Side-chain changes in a nanobody against ribosomal protein L7ae

Target, 50S ribosomal protein L7ae: MNKILSILGLCMKAGLLSAGDASAENAIKSQNAKLVIVADDASANTKKKFYNSCEFYKVKIVYYGNKEELGKAVGKAERSVMAVCDDGFTKKLEGLLEA

Starting nanobody (VHH): QVQLVESGGGLVQPGGSLRLSCVASGFTLSSSPNYVMGWFRQAPGKEREGLSRIDLGILGFTSYSDSVKGRFTISRDNAKNTVYLQMNSLKPEDTAVYYCARRHILGLRDSEYNYWGQGTQVTVSS

Folding the sequences together gives this model.
């Protein structure tokens, strides 16, 4: 099911998704990130970095998909991490990710 | 079907130690990175108290309530599909029924735990 990927694509088109390691980190530190998604095949170092940042800044984190499909969903090369920066998109994604 | 079964409770003297086990079935700890396991307890007439949690991701992050920090240790053994609570320096106040539970990582509140074990009694008495 690709509903999650489709929503991520819409979020990117709306300018409300920070896709990529540096962009997601900046969104977390600036309190813009509402939900962080980390690819299941992200490196252990990447997972540790974003787990710690999200814990410190009190941002929700979840693991989903792989780097290739996440990148494709948002019209980019492989992406290990992305931050959703909108409450509405976050609520929709959370419902699908918890299912 | 997800099931959690606690064991290892019993009667122990103050200052003693016990190790509780929570055997999971219906899912695999090592392949469930979006879940969190927690230990709780409830004494008669008191509200259920969260004690510790362990994230099931590869890094296994843990946290503890102030009431047990330094005395209790949560851990897991993926090969046995089991989560442990090592309880040291036990006090009469630790007397309670102890439960393990599972929640999704996005469920940040204790009330979001969906699956619970049956509980195991721990009694600390001289």
């Amino acid at each position: 099911m690709n509903k999650i990927l489709s929503i991520l694509g819409l979020c990117m088109k709306a300018g409300l998704l920070s896709a990529g390691d540096a962009s997601a980190e900046n969104a977390i530190k600036s309190q813009n990130a509402k939900l962080v998604i980390v690819a299941d095949d992200a490196s252990a170092n990447t997972k540790k970095k974003f787990y710690n940042s999200c814990e410190f800044y009190k941002v929700k984190i979840v693991y989903y998909g792989n780097k290739e499909e996440l990148g494709k969903a948002v019209g980019k090369a492989e992406r290990s991490v992305m931050a959703v920066c909108d409450d509405g998109f976050t609520k929709k994604l959370e419902g699908l990710l918890e299912a | 079907q997800v099931q959690l079964v606690e064991s290892g409770g019993g009667l122990v003297q103050p200052g003693g130690s016990l190790r509780l086990s929570c055997v999971a079935s219906g899912f695999t700890l090592s392949s469930s990175p979006n879940y969190v396991m927690g230990w709780f307890r409830q004494a008669p007439g008191k509200e259920r108290e969260g004690l510790s949690r362990i994230d099931l991701g590869i890094l296994g992050f843990t946290s503890y309530s102030d009431s047990v920090k330094g005395r209790f240790t949560i851990s897991r053994d993926n090969a046995k599909n089991t989560v442990y609570l090592q309880m040291n320096s036990l006090k009469p106040e630790d007397t309670a029924v102890y439960y393990c539970a599972r929640r999704h990582i996005l469920g940040l509140r204790d009330s979001e735990y969906n699956y619970w074990g049956q509980g195991t009694q721990v009694t600390v008495s001289s």

The site spans helices and a neighbouring strand. The binder's CDR2 meets the target helix carrying Lys47, Lys48, Tyr51 and Glu55. CDR1 sits against target strand residues Val62 and Tyr63, and CDR3 reaches from target Lys60 to the helix carrying Glu94 and Glu98. Numbering is sequential along each chain and follows no antibody scheme.

All structures and outcomes here are computed predictions that no measurement has verified. Each variant is made from, and compared with, the best design so far, which I call the template.

1. With Ile58Thr + Leu108Arg, the binder is predicted to hold the target more firmly. In CDR3, Arg108 lies against target Lys60 as the leucine did, and adds a hydrogen bond to the backbone of target Val59. In CDR2, Thr58 grazes target Lys47, whereas isoleucine had no lasting contact. The hydrogen bond is a plausible cause, but neither change is tested alone. Both enter the template.

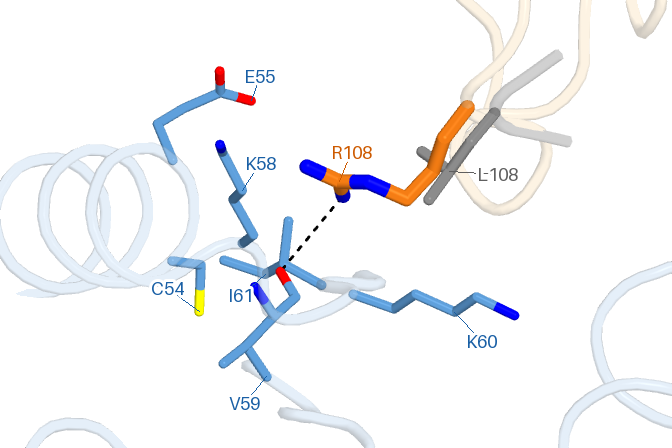
Leu108Arg near target Val59 and Lys60, with the old side chain gray, the new one orange and target residues blue. The close-ups each come from a single predicted structure, whose polar contacts are dashed; a bond that most other predictions lack is treated as absent in the text.

2. The Phe61Gly + Arg108Gln variant's predicted affinity is higher than the template's. Binder Phe61 rested on target Lys48 and Tyr51, whereas Gly61 hydrogen-bonds to Tyr51 through its backbone. Binder Asp55 replaces Arg53 as another hydrogen-bond partner of that tyrosine, although it also comes close to the like charge of target Glu55. Binder Pro33 settles onto target Tyr63, while binder Leu59 leaves target Ala44 and Lys47. Gln108 gives up the bond to target Val59 and only brushes Lys60. Removing the ring may let CDR2 seat better. Both changes are kept.

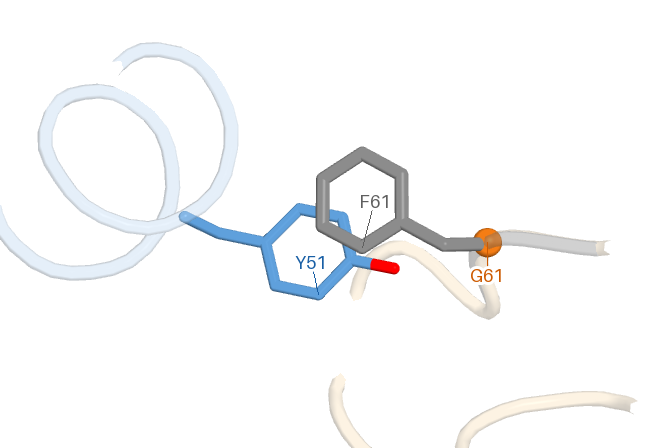
Phe61Gly beside target Tyr51, with the old binder laid onto the new pose.

3. Introducing Asp55Met + Leu106Tyr sharply decreases predicted affinity, and no reliable bound arrangement emerges. Methionine cannot reproduce the hydrogen bond from binder Asp55 to target Tyr51. Binder Leu106 was nestled among target Lys60, Val62, Glu94, Leu97 and Glu98, where tyrosine may be too large. Either change could be responsible, and the template stays.

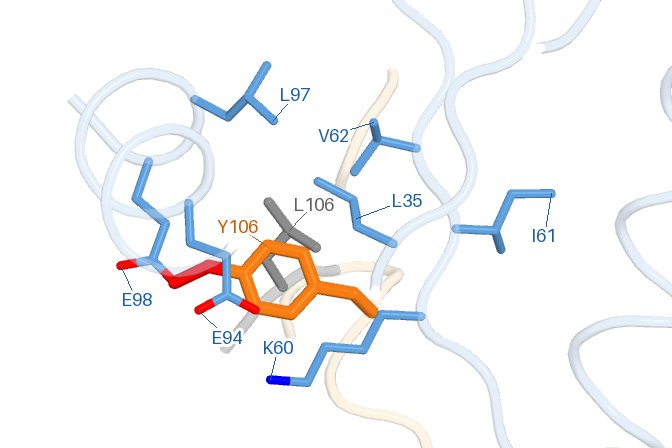
Leu106Tyr among target Lys60, Val62, Glu94, Leu97 and Glu98.

4. For the Pro33Phe variant, modelled binding is weaker than the template's. Both residues lie against target Tyr63, so the contacts do not explain the loss. Proline's restricted backbone may help shape CDR1, and it is retained.

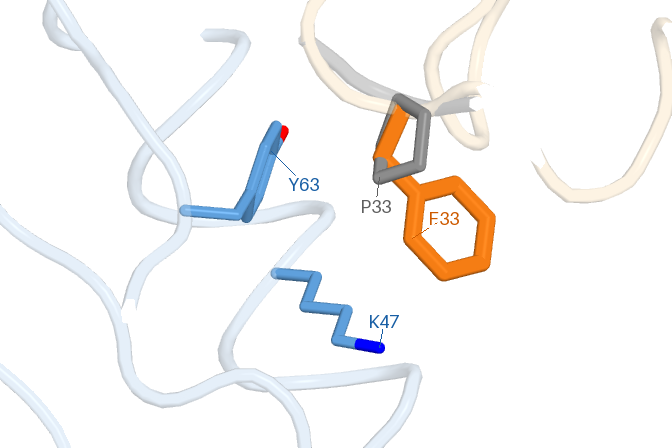
Pro33Phe beside target Lys47 and Tyr63.

5. If the binder undergoes Asp110Glu, the complex is expected to form about as readily. Neither acid makes a lasting target contact from this CDR3 position, and the change preserves the charge while adding just a methylene group. The template keeps Asp110.

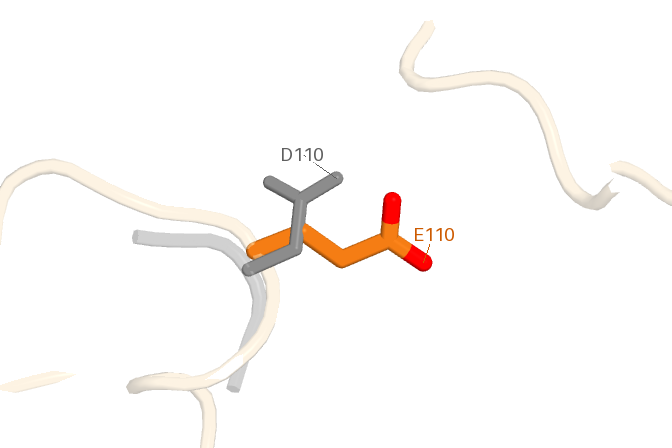
Asp110Glu, with no target residue close enough to draw.

6. Asn114Asp leaves the nanobody a weaker predicted binder and is dropped. This CDR3 residue has no stable target contact before or after, so there is no direct explanation. The added negative charge might disturb the loop or disfavor its approach to the target's glutamates.

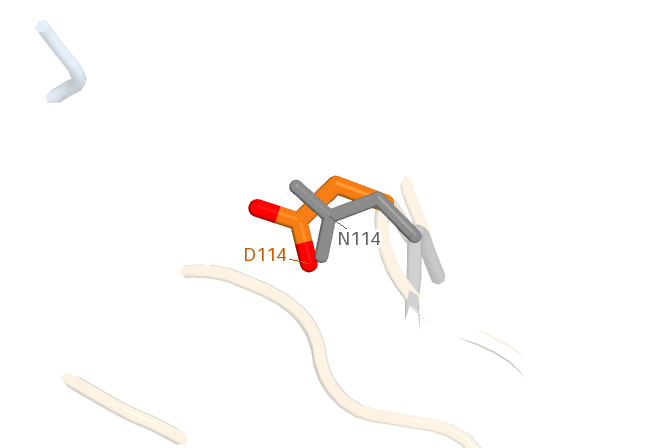
Asn114Asp, with no target residue near enough to show.

7. With Pro33Trp + Leu59Ile, the binder is predicted to hold the target far less firmly, and its placement becomes uncertain. In the template, binder Pro33 touches target Tyr63 and binder Leu59 lies across target Lys48 and Tyr51. Tryptophan adds considerable bulk, and isoleucine moves a branch next to the backbone. Either might spoil the fit, and neither is kept.

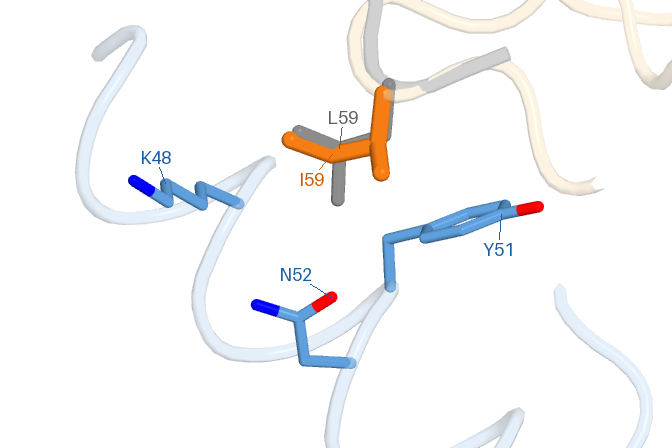
Leu59Ile near target Lys48, Tyr51 and Asn52, with the variant laid onto the earlier design's pose.

8. The Gly61Ile variant's computed affinity is lower than the template's. Isoleucine leans on target Tyr51, but the hydrogen bonds to that tyrosine from binder positions 61 and 55 disappear, as does the contact of binder Pro33 with target Tyr63. New contacts, including a hydrogen bond from binder Thr58 to target Lys47, apparently do not compensate. Gly61 stays.

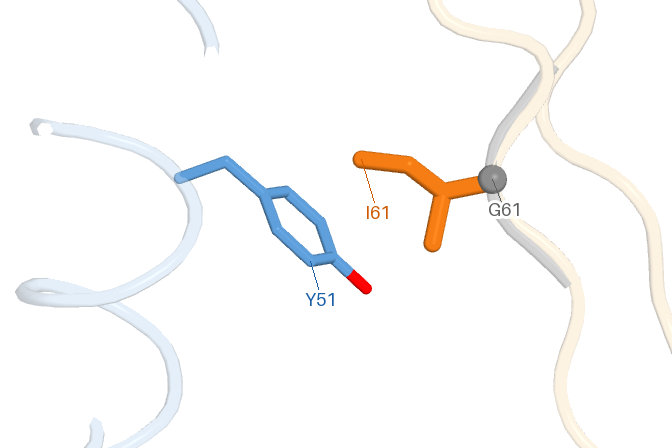
Gly61Ile beside target Tyr51, with the old binder laid onto the new pose.

9. Introducing Gly107Arg increases the binder's predicted affinity. Glycine made no lasting contact here, while arginine lies along target Glu98 and forms a salt bridge with it. A long, positively charged side chain suits this acidic end of the helix, and with no other change involved, the new pairing is the likely cause. Arg107 joins the template.

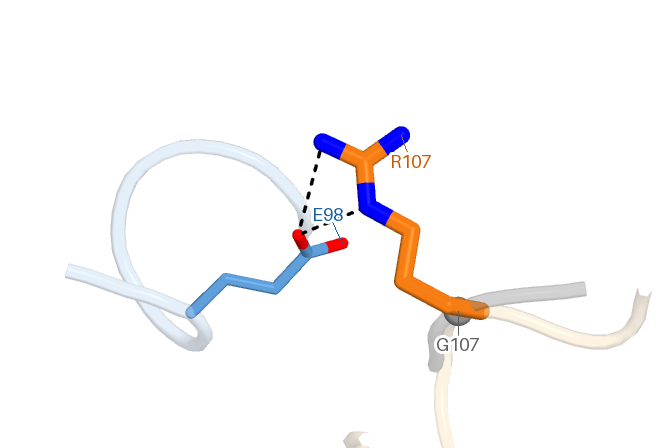
Gly107Arg beside target Glu98.

10. For Gly61Trp + Gln108Tyr, modelled binding is far weaker than the template's. Trp61 spreads over target Lys48, Tyr51 and Asn52 but lacks glycine's backbone hydrogen bond. Binder Leu59 also loses target Tyr51, and binder Pro33 loses target Tyr63. Tyr108 rests on target Lys60 as glutamine did, which makes tryptophan the likelier, though unproven, culprit. Both changes are discarded.

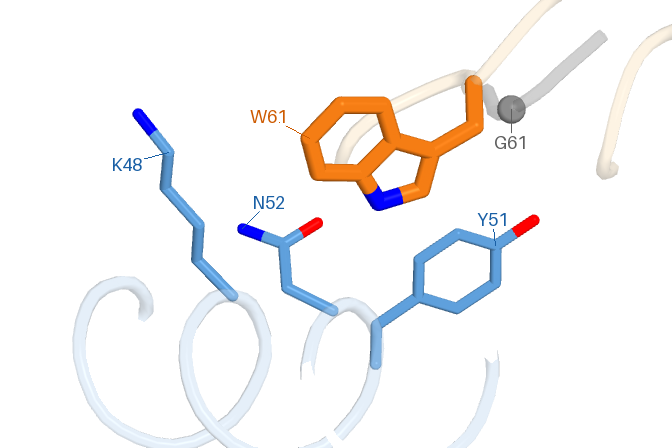
Gly61Trp near target Lys48, Tyr51 and Asn52.

11. If the binder undergoes Asn34Ser + Arg107Tyr, the complex is expected to form much less readily, and it has no dependable modelled geometry. Binder Asn34 lay against target Tyr63 and hydrogen-bonded to its backbone, which serine may be too short to reach. Tyrosine at 107 lacks the charge for a salt bridge with target Glu98. The two effects cannot be separated, and the template stands.

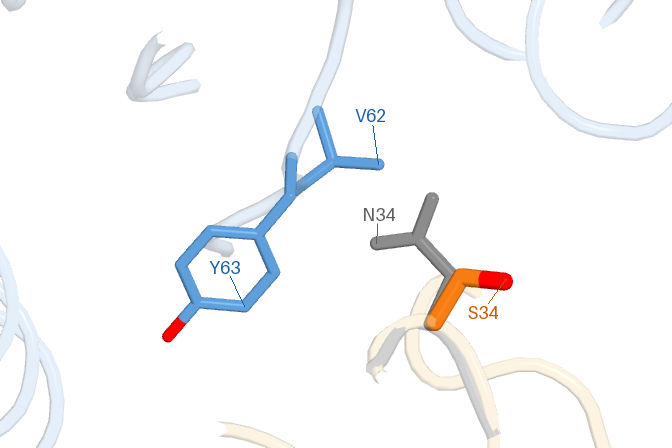
Asn34Ser near target Val62 and Tyr63, with the variant laid onto the earlier design's pose.

12. Leu106Pro leaves the nanobody a far weaker predicted binder, with no trustworthy placement on the target. Leucine covered target Val62 and Leu97 along with the flanking Lys60, Glu94 and Glu98. Proline offers less nonpolar reach and constrains the backbone, so it may both vacate this patch and distort CDR3. Leu106 stays.

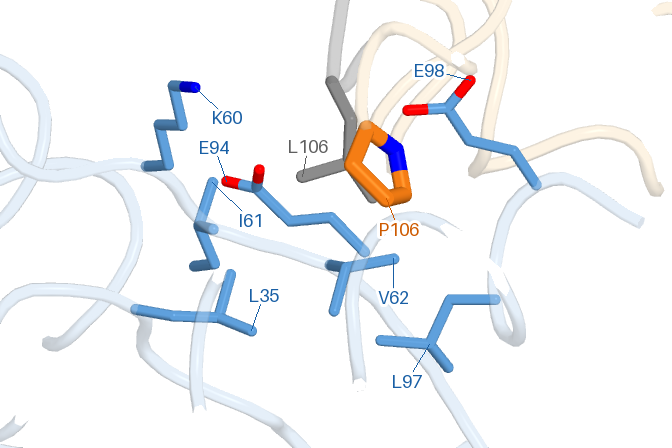
Leu106Pro among target Lys60, Val62, Glu94, Leu97 and Glu98, with the variant laid onto the earlier design's pose.

13. With Gly61Leu, the binder is predicted to hold the target less firmly. Side-chain contact again replaces the backbone hydrogen bond to target Tyr51, while binder Pro33 and Leu59 lose target Tyr63 and Tyr51, respectively. Since leucine and isoleucine both do worse on their own, the trouble seems to be bulk, wherever the branch sits. The template keeps glycine.

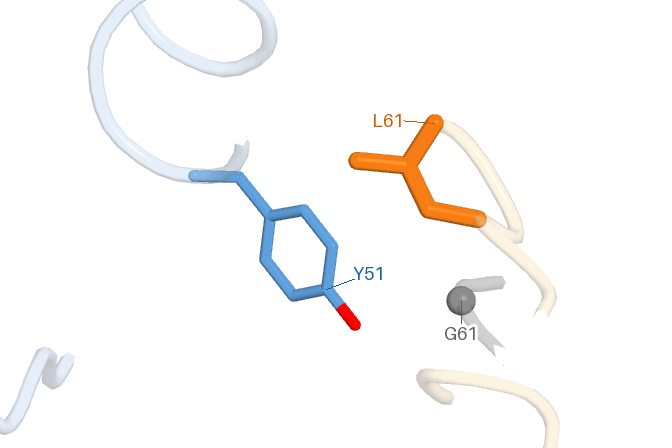
Gly61Leu beside target Tyr51.

14. The His104Val variant's computed affinity is lower than the template's. Histidine in CDR3 rested on target Glu98, which the shorter, nonpolar valine scarcely reaches. CDR2 contacts shift too: binder Asp55 moves its hydrogen bond from target Tyr51 to Tyr63, the backbone of binder Thr62 bonds to Tyr51, and binder Leu59 leaves target Lys48. His104 may therefore help set the binder's overall position, and it is retained.

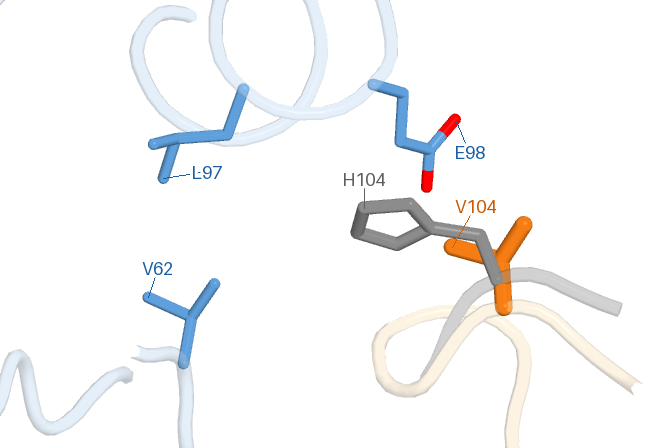
His104Val near target Val62, Leu97 and Glu98.

15. Introducing Pro33Arg leaves predicted affinity about unchanged. Arginine keeps the contact with target Tyr63 and adds a salt bridge to target Asp40, while binder Leu59 and Ile105 pick up target Lys47 and Val62, respectively. These gains may only offset the loss of proline's rigidity, which would fit the weaker prediction for phenylalanine here. The template keeps Pro33.

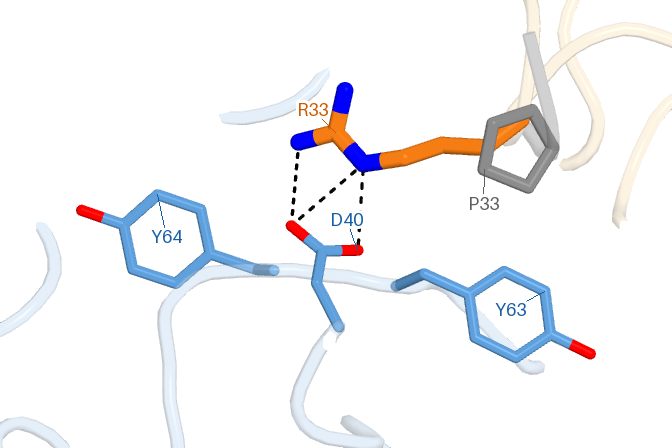
Pro33Arg near target Asp40, Tyr63 and Tyr64.

16. For Gly61Pro + Arg107Gly, modelled binding is far weaker than the template's. Pro61 touches target Tyr51 without the backbone hydrogen bond, and Gly107 only skims target Glu98, with no salt bridge. A new hydrogen bond from binder His104 to the backbone of target Leu97 does not rescue the variant. Both losses probably contribute, and neither change is kept.

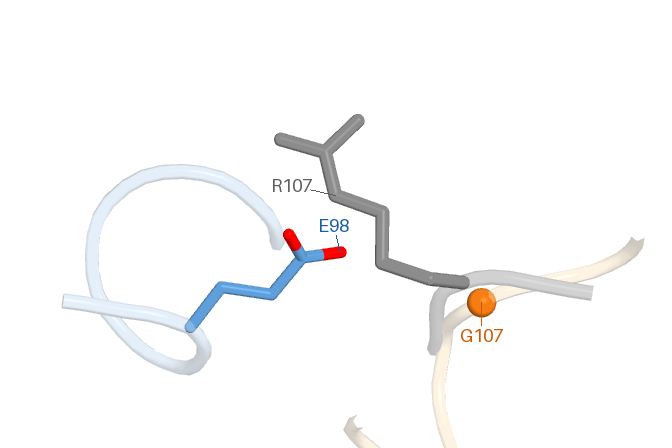
Arg107Gly beside target Glu98.

17. If the binder undergoes Thr58Ile + Arg107Gly, the complex is expected to form less readily. Ile58 rests on target Ala44 and Lys48, whereas threonine only grazed target Lys47. However, the salt bridge to target Glu98 is gone, and binder Glu112 now sits near that same negative charge. Variant 9 points to the missing arginine as the probable cause. The template is unchanged.

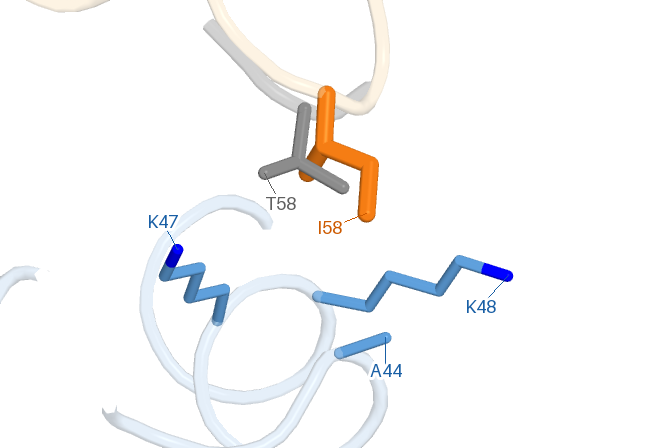
Thr58Ile near target Ala44, Lys47 and Lys48.

The best design overall is variant 9, which carries Ile58Thr + Phe61Gly + Gly107Arg + Leu108Gln relative to the start. It is predicted to bind far better than the starting nanobody, and its interface is modelled with confidence.

Final sequence: QVQLVESGGGLVQPGGSLRLSCVASGFTLSSSPNYVMGWFRQAPGKEREGLSRIDLGTLGGTSYSDSVKGRFTISRDNAKNTVYLQMNSLKPEDTAVYYCARRHILRQRDSEYNYWGQGTQVTVSS

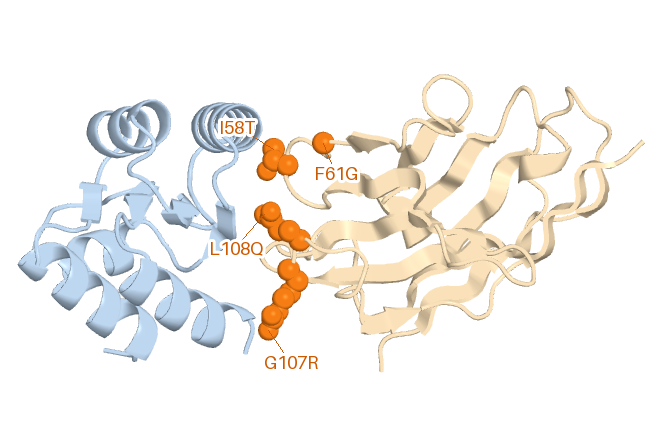
The whole final complex, with the target pale blue, the binder pale orange and side chains that differ from the start as orange spheres.

Around target Tyr51, the predictions favor a compact CDR2 that offers hydrogen bonds. Binder Gly61 bonds through its backbone and Asp55 adds a polar contact, with Leu59 providing nonpolar cover and Arg53 pairing with target Glu55. At target Tyr63, they favor binder Pro33, with arginine about as good, next to Asn34 and its bond to the target backbone. In CDR3, they favor leucine at 106 on the patch around target Val62 and Leu97, plus His104 and a positive side chain at 107 facing target Glu98.

The evidence is clearest at binder positions 33, 61, 104, 106 and 107, since 34, 55, 58, 59 and 108 change only in pairs and 53 is never varied. The predictions argue against bulk at 61, aromatic rings at 33, valine at 104, proline at 106, losing the charge at 107 and adding an aspartate at 114.